Designing a minibinder against a dinitrogenase iron-molybdenum cofactor biosynthesis protein

The chemical problem at this site is that greasy and charged groups sit side by side. Aliphatic side chains, prolines and a tryptophan share the surface with lysines, an arginine and glutamines, so a binder has to cover the nonpolar parts without stranding the polar ones away from water. The target is a dinitrogenase iron-molybdenum cofactor biosynthesis domain-containing protein from Desulfitobacteriaceae, possibly just one domain of it.

Target sequence: MNSMLVGFASSDGLTIDSHFASAPGFERYVFTMDSQGVYQDSQGAKGPAESEDKVDARIQILKECAIVYCTQIGGPAAARLVQSGIHPIKVPEGTPIADEVRRLDQLLSSQKLPPWLKKKLNQEGN

The starting binder, with 66 residues and two helices: SFEKDFKSFSELFAAILKEQLKEIERIIKKGGKDAKQQVIDFTKEIPEYRKNAMELFLLLEEMKQQ

Folding the sequences together gives this model.
């Protein structure tokens, strides 16, 4: 099955409301080209917010994700995500996760899928 | 709005590119026998991110208009 994971930085499981480095957790959704995105799980991130090791820990939580949504992220953390194959997206605080899930569903069904996302979908199925 | 979304996107995009350039400087300053090849390898990744990020941003903005 060709699928990809997307993470959402969230304190309430419903909105994207958290800075990447201090998010209490990430909601993860599975997307395919053939169906709407499906909630998979919540991955909590605990410990002091100021630790550089927290970026590594969050990258490990998100290691299989193609995309992560948050409200803020520092340049160094964002560059490390990109180097790890994870694309960061900033959205306004309070953006509903459902809104972004719907937009991703529309993109994946649109025949306009960029080649790099198509590649991620093929790899995730492995 | 598109203008607000683009401002947010462009700030993050620029911050990432800045960090990628800092990594090139770090590799050069550290030196070593493999530094030139390491820079070459790393710089192949920068154009791909720039294209991918811009494409995804524009497509997701298009989905907002539907």
């Amino acid at each position: 099955m060709n699928s990809m994971l997307v993470g959402f930085a969230s304190s309430d499981g419903l909105t994207i409301d958290s800075h990447f480095a201090s998010a209490p957790g990430f909601e993860r959704y599975v997307f395919t080209m053939d169906s709407q995105g499906v909630y998979q799980d919540s991955q909590g991130a605990k410990g002091p917010a100021e630790s550089e090791d927290k970026v590594d820990a969050r990258i490990q939580i998100l290691k299989e994700c193609a995309i992560v949504y948050c409200t803020q992220i520092g340049g160094p953390a964002a560059a490390r995500l990109v180097q790890s194959g994870i694309h960061p997206i900033k959205v306004p605080e309070g953006t509903p996760i459902a809104d972004e899930v719907r937009r991703l569903d529309q993109l994946l069904s649109s025949q306009k899928l960029p080649p790099w996302l198509k590649k991620k979908l093929n790899q995730e199925g492995n | 709005s598109f203008e607000k979304d683009f401002k947010s996107f462009s700030e993050l995009f620029a911050a990432i590119l800045k960090e990628q350039l800092k990594e090139i400087e770090r590799i050069i300053k550290k030196g070593g026998k493999d530094a030139k090849q390491q820079v070459i390898d790393f710089t192949k990744e920068i154009p791909e991110y720039r294209k991918n990020a811009m494409e995804l941003f524009l497509l997701l903005e298009e989905m907002k208009q539907q």

All the structures and binding effects here are computed predictions, and none comes from a laboratory measurement. Each step applies several changes to the best design so far, which at first is the starting binder.

Step 1 makes E19R, Q20R, A53T and L56Y. The binder's E19 rests on target G75, P76 and A79, and L56 on target H87 and W116, while Q20 and A53 only graze target V82 and H87, respectively. In silico, this set should lower affinity sharply. No reliable bound arrangement emerges, so there are no new contacts to read. Reversing the charge at 19 or crowding position 56 could be responsible.

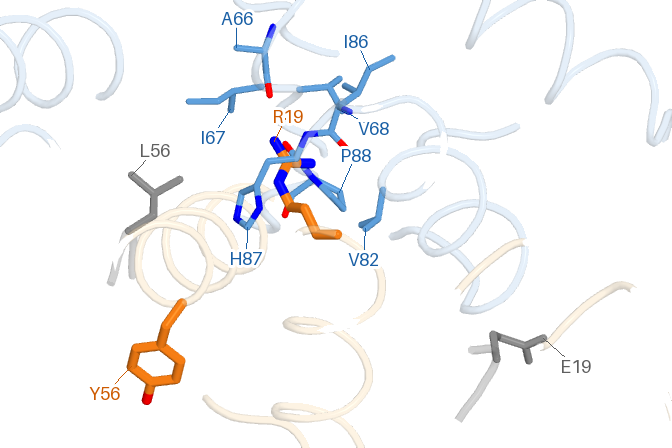
L56Y and E19R overlaid on the earlier pose near target I67, V82 and H87, with old side chains gray, new ones orange and target residues blue. In every panel, a dashed line is a polar contact in that particular model; the discussion ignores those that don't recur across predictions.

Step 2 tries K4A, E23R and Q65R, at binder positions with no lasting target contact. This variant is predicted to bind far less tightly than the best design so far, and it cannot be placed with confidence. The contacts do not explain why.

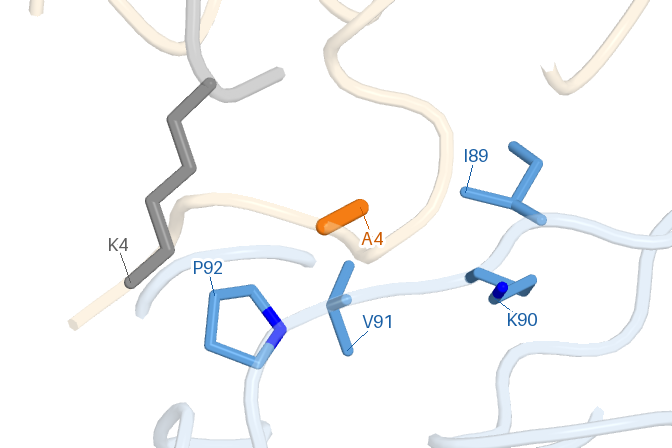
K4A on the earlier pose, with target I89, K90, V91 and P92.

Step 3 combines A15V, Y49N, L59F and M63R. Binder A15 brushes target G75, and Y49 leans on target V82. L59 sits against the target's L107, K112 and P114, and M63 against its R103, Q106 and L107. The prediction: a much worse binder, with no dependable docking. Plausibly, an arginine at 63 is repelled by target R103, and asparagine at 49 gives up the ring that covers V82.

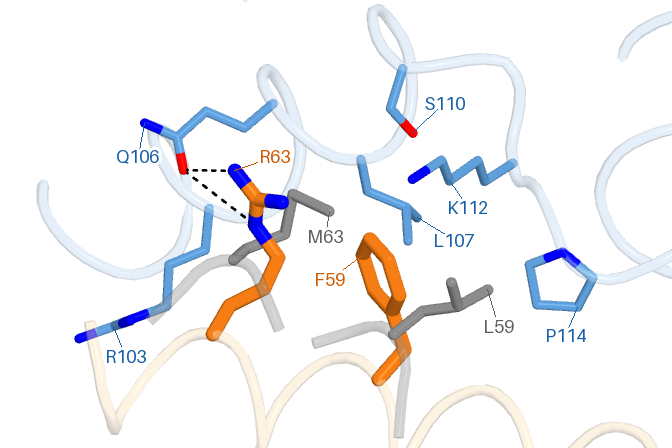
L59F and M63R beside target R103, L107, K112 and P114.

Step 4 brings S8E, E19L, Y49K and N52Y. Binder S8 just reaches target K90, E19 lies over the target's G75, P76 and A79, Y49 covers its V82, and N52 meets its W116. The expected effect is a far looser hold. The complex is too uncertain to inspect, but three established contact residues change chemistry at once, which may be more than the interface tolerates.

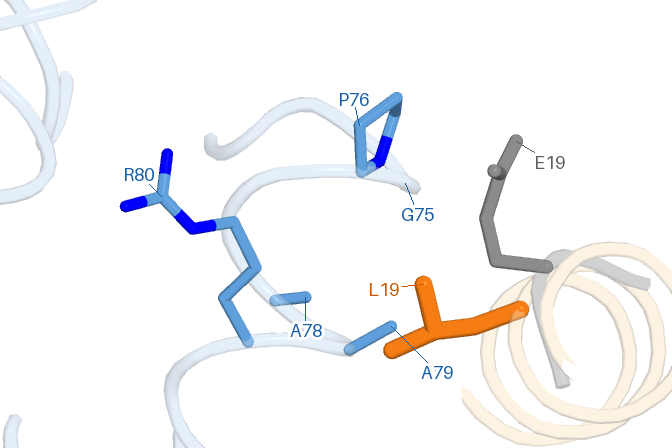
E19L on the earlier pose, near target G75, P76 and A79.

Step 5 makes F13Q, E23R and Q65R, and none of the old residues touches the target consistently. Against the best design so far, the variant loses heavily on predicted affinity and has no trustworthy pose. Removing F13 might weaken the binder's own core. E23R and Q65R also appear together in step 2, but neither step separates their effects.

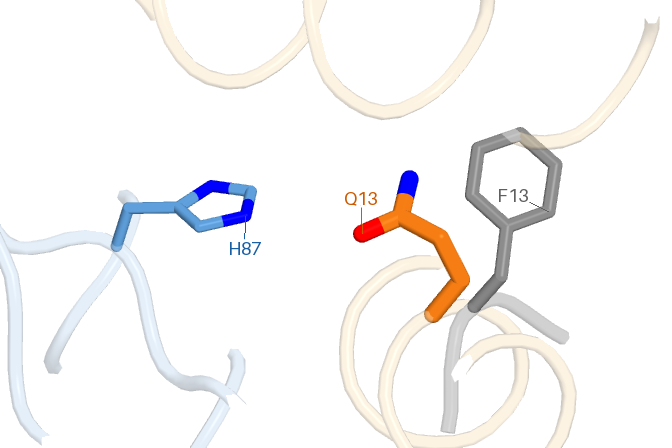
F13Q on the earlier pose, with target H87.

Step 6 tries L12F, A53E and L60D. Binder L12 nestles among target I73, P88 and K90, A53 skims target H87, and L60 lies along target R103. By computation, affinity should fall steeply, and no clear binding mode appears. Aspartate near an arginine looks attractive on paper, but it is short, a poor helix former, and probably no substitute for leucine's nonpolar contact. The other two changes may contribute as well.

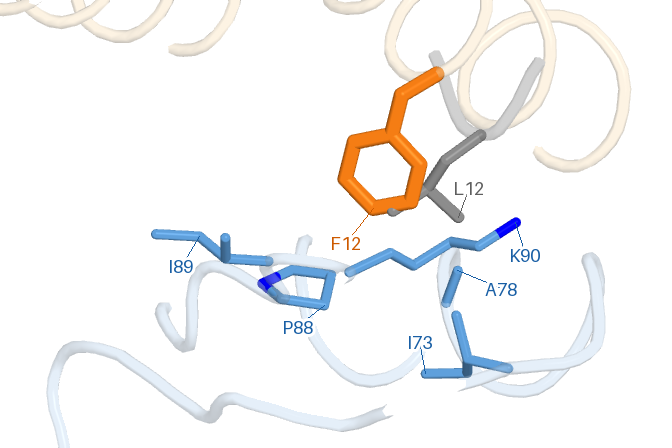
L12F among target I73, A78, P88 and K90.

Step 7 combines L12E, I16F and A53L. Binder L12 occupies the target's I73, P88 and K90 patch, I16 fits against its A78, A79 and V82, and A53 grazes its H87. The variant is modelled as binding far less tightly, with no settled position. Burying a carboxylate at 12 is a likely cost even with K90 nearby, and a ring at 16 may fit poorly against the target helix.

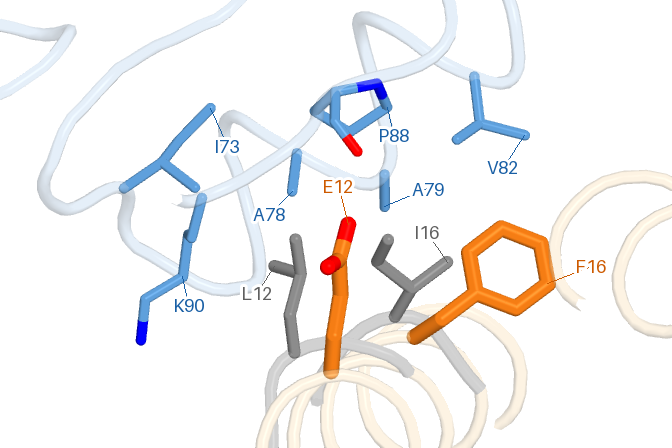
I16F and L12E on the earlier pose, near target I73, A79, V82 and K90.

Step 8 makes E19L, N52L, L60M and Q66S. Binder E19 contacts target G75, P76 and A79, N52 contacts target W116, and L60 target R103, while Q66 has no regular partner. The computed verdict: a much worse binder, without a credible complex. Both sets containing E19L fare badly, which hints that simply making this contact greasier does not help, though the change is never tested alone.

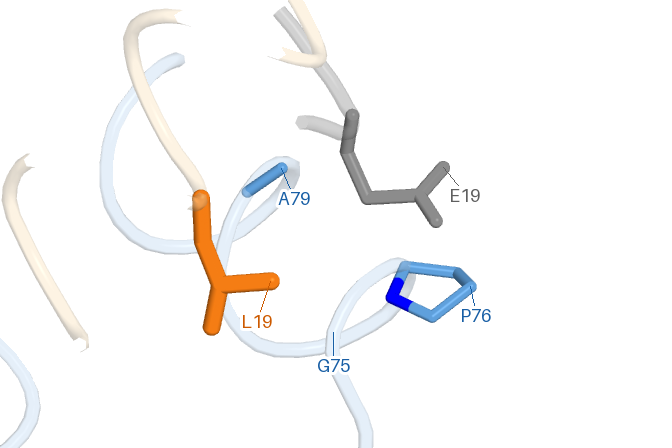
E19L overlaid on the earlier pose beside target G75, P76 and A79.

Step 9 tries S8N, L12F, I16V and A53L. Binder S8 and A53 lightly touch target K90 and H87, respectively. L12 engages the target's I73, P88 and K90, and I16 its A78, A79 and V82. The predicted hold is looser.

Here the contacts can be read. F12 keeps the leucine's partners and adds target A78, but V16 retains only A79. N8 loses touch with the target, and L53 only skims H87 and P88. Elsewhere, binder F42 and Y49 gain target Q83, L56 trades target H87 for I67, and E19 loses target A79. My reading is that a larger residue at 12 and a smaller one at 16 reseat the helices, and the new contacts fail to repay those lost.

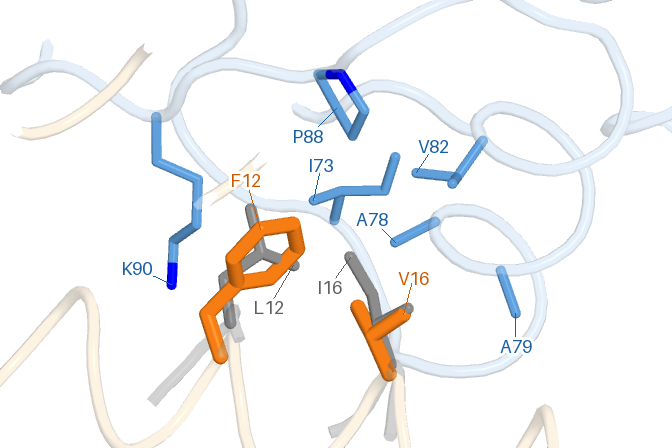
L12F and I16V against target I73, A78, A79, V82 and P88.

Step 10 brings E19D, N52G and L59F. Binder E19 lies on the target's G75, P76 and A79, N52 on its W116, and L59 on its L107, K112 and P114. Against the best design so far, this variant loses badly on computed affinity, and its placement is uncertain. Aspartate and glycine both shorten a contact residue and tend to destabilize helices, which could account for it, as could the added bulk at 59.

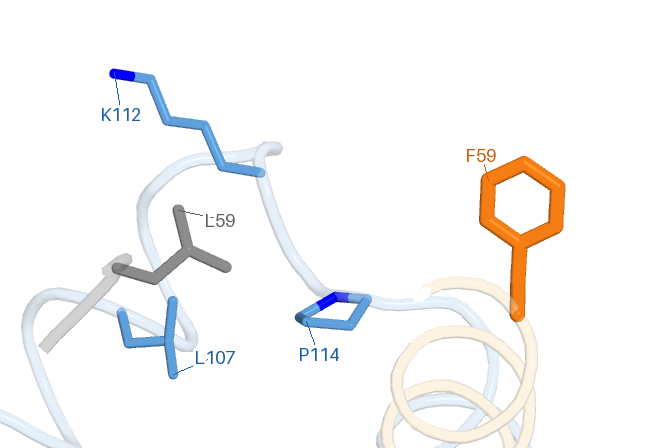
L59F on the earlier pose, with target L107, K112 and P114.

Step 11 makes D34N, F42K and T43I in the binder's second helix. Only F42 reaches the target, brushing Q83. In silico, these changes should raise affinity. K42 brushes Q83 just as lightly, and N34 and I43 make no stable contact, so the interface does not explain the gain. An effect on the binder's own fold or charge is possible. All three changes are carried forward.

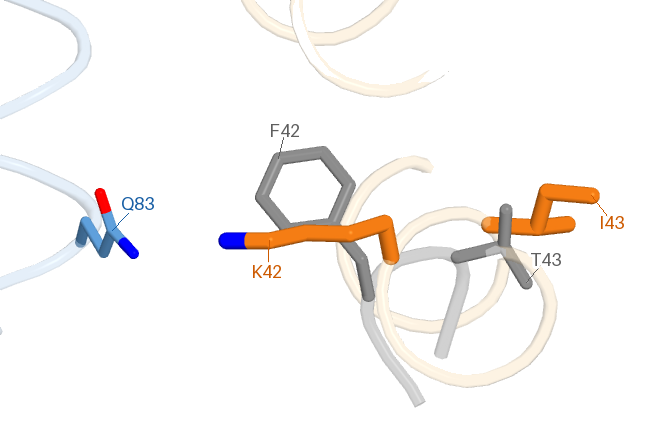
F42K and T43I with target Q83.

Step 12 tries E11I, N52H and E55S. In the updated design, binder E11 forms a salt bridge with target K90, and N52 rests on target W116 with a backbone hydrogen bond to it. E55 grazes the target's P114, P115 and W116. The variant is predicted to bind far less tightly. It docks differently, and none of the three new residues keeps a steady contact. The old polar residues may help set the binder's orientation.

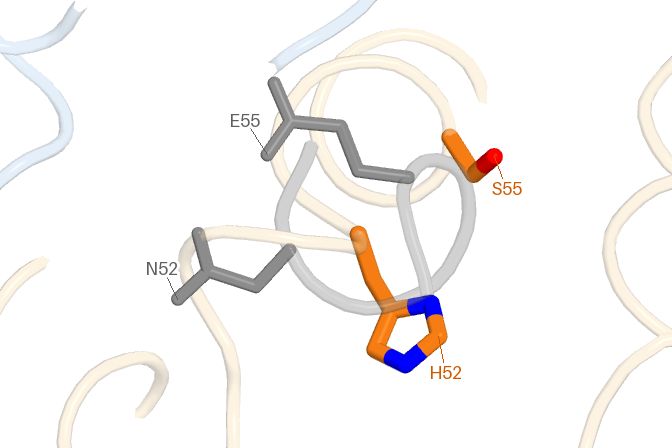
E55S and N52H with the old binder laid onto the new pose, and no target residue near enough to draw.

Step 13 combines S8Y, K42T and Y49V. Binder S8 and K42 make glancing contact with target K90 and Q83, respectively, and Y49 covers target V82. The prediction: a far worse binder that cannot be docked reliably. Every set that replaces Y49 has done poorly, consistent with a need for its ring, although a tyrosine at 8 could also crowd the target.

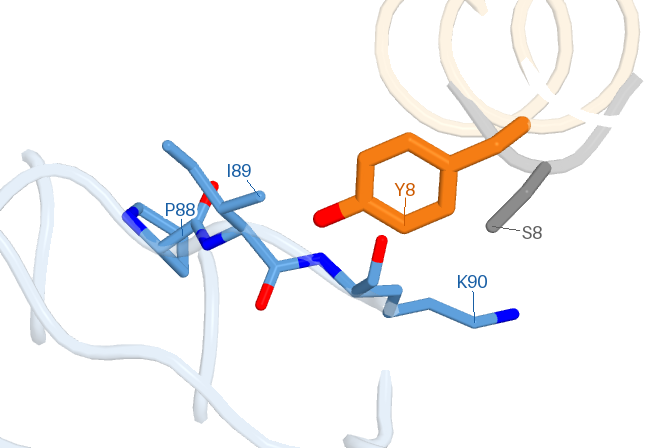
S8Y on the earlier pose, near target P88, I89 and K90.

Step 14 makes L12M, L56F and E62Q. Binder L12 sits on target I73, P88 and K90, L56 touches target H87 and W116, and E62 pairs with the charge of target K112. The modelled hold becomes much looser.

M12 keeps the same partners, and F56 reaches more widely, to target I67, H87, I89, L107, W116 and L117. Q62, however, has no lasting contact. The lost salt bridge is a reasonable suspect, though the ring may also be too large or the methionine too flexible. Touching more of the target does not guarantee better predicted binding.

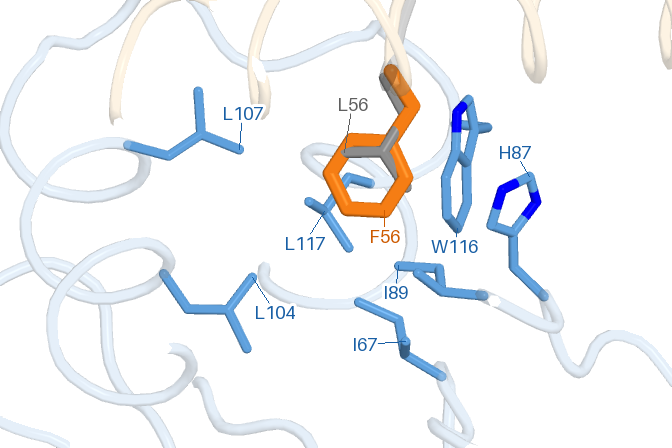
L56F among target I67, H87, I89, L107, W116 and L117.

Step 15 tries L12A, L56V, M63G and K64R. Binder L12 meets the target's I73, P88 and K90, and L56 its H87 and W116. M63 spans target R103, Q106 and L107, and K64 lies against R103. Against the best design so far, the variant loses by a wide margin on predicted affinity, with no convincing pose. Trimming three nonpolar side chains probably removes too much buried surface.

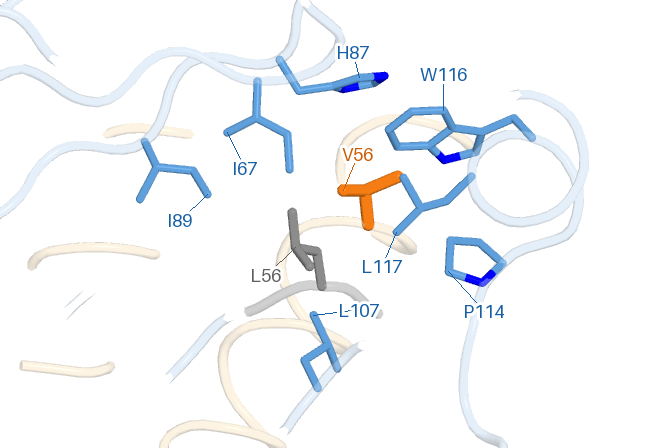
L56V near target I67, H87, L107 and W116.

Step 16 brings E23R, E25D, K42F and P47I. Binder K42 skims target Q83, and the other three have no consistent contact. By computation, affinity should rise. R23 now hydrogen bonds to target Q83, and binder Y49 gains target H87, while D25, I47 and the restored F42 make no steady contact. All four changes are carried forward.

Arginine has the reach and the donor groups to suit a glutamine at the rim, and replacing a proline within the second helix may steady the stretch leading to Y49. Neither can take the credit alone. E23R is also present in steps 2 and 5, so any benefit seems to depend on the accompanying changes or to be outweighed by them. The return of F42 suggests that the lysine from step 11 is dispensable here.

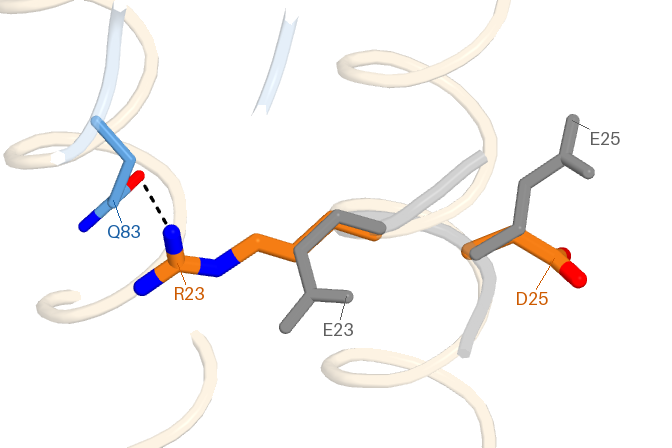
E23R and E25D with target Q83.

Step 17 makes A15G, E45D and Q66N. Binder A15 grazes target G75, E45 has no regular partner, and Q66 by now hydrogen bonds to target Q106. The variant is expected to bind less tightly than the best design so far. G15 still grazes G75 and D45 stays unengaged, but N66 only brushes Q106. Binder L12 also loses target I73, and Y49 loses target H87. Asparagine may be too short for the hydrogen bond, and two weaker helix formers may loosen the packing.

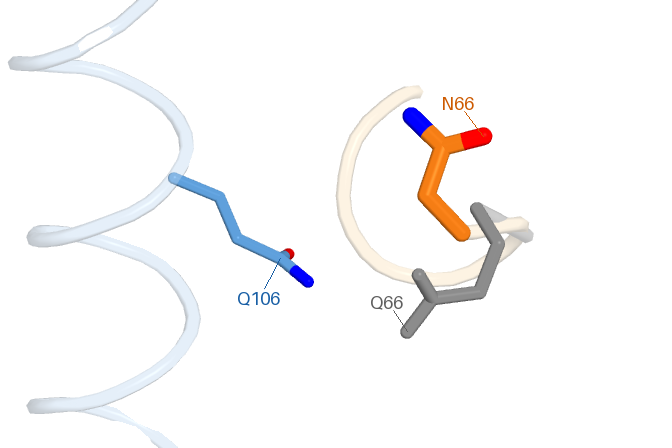
Q66N beside target Q106.

The best design overall comes from step 16 and is predicted to bind far better than the start, with a confidently modelled interface. Its net changes are E23R, E25D, D34N, T43I and P47I.

Final sequence: SFEKDFKSFSELFAAILKEQLKRIDRIIKKGGKNAKQQVIDFIKEIIEYRKNAMELFLLLEEMKQQ

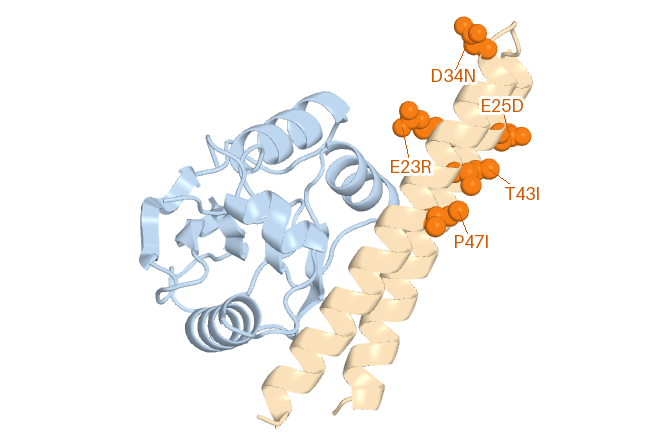
The whole final complex, with the target pale blue, the binder pale orange and side chains that differ from the start as orange spheres.

For this target, the predictions favor medium-sized nonpolar side chains at the center. On the binder's first helix, L12 serves the target's I73, P88 and K90, and I16 its A78, A79 and V82. On the second, Y49 covers target V82 and H87, L56 meets target W116, and L59, L60 and M63 cover the target's R103, L107 and P114 region.

Around that center, they favor polar residues with enough reach: binder E19 over target G75 and P76, R23 to target Q83, N52 on target W116, E55 on target P114, E62 paired with target K112, K64 along target R103, and Q66 to target Q106.

Since no change is tested alone, the cautions apply to combinations. The predictions disfavor sets that shrink or charge the central residues, swap them for aromatic rings, remove the salt bridges or put glycine into the helices. They favor keeping the central contacts intact while adjusting the rim and the supporting helices.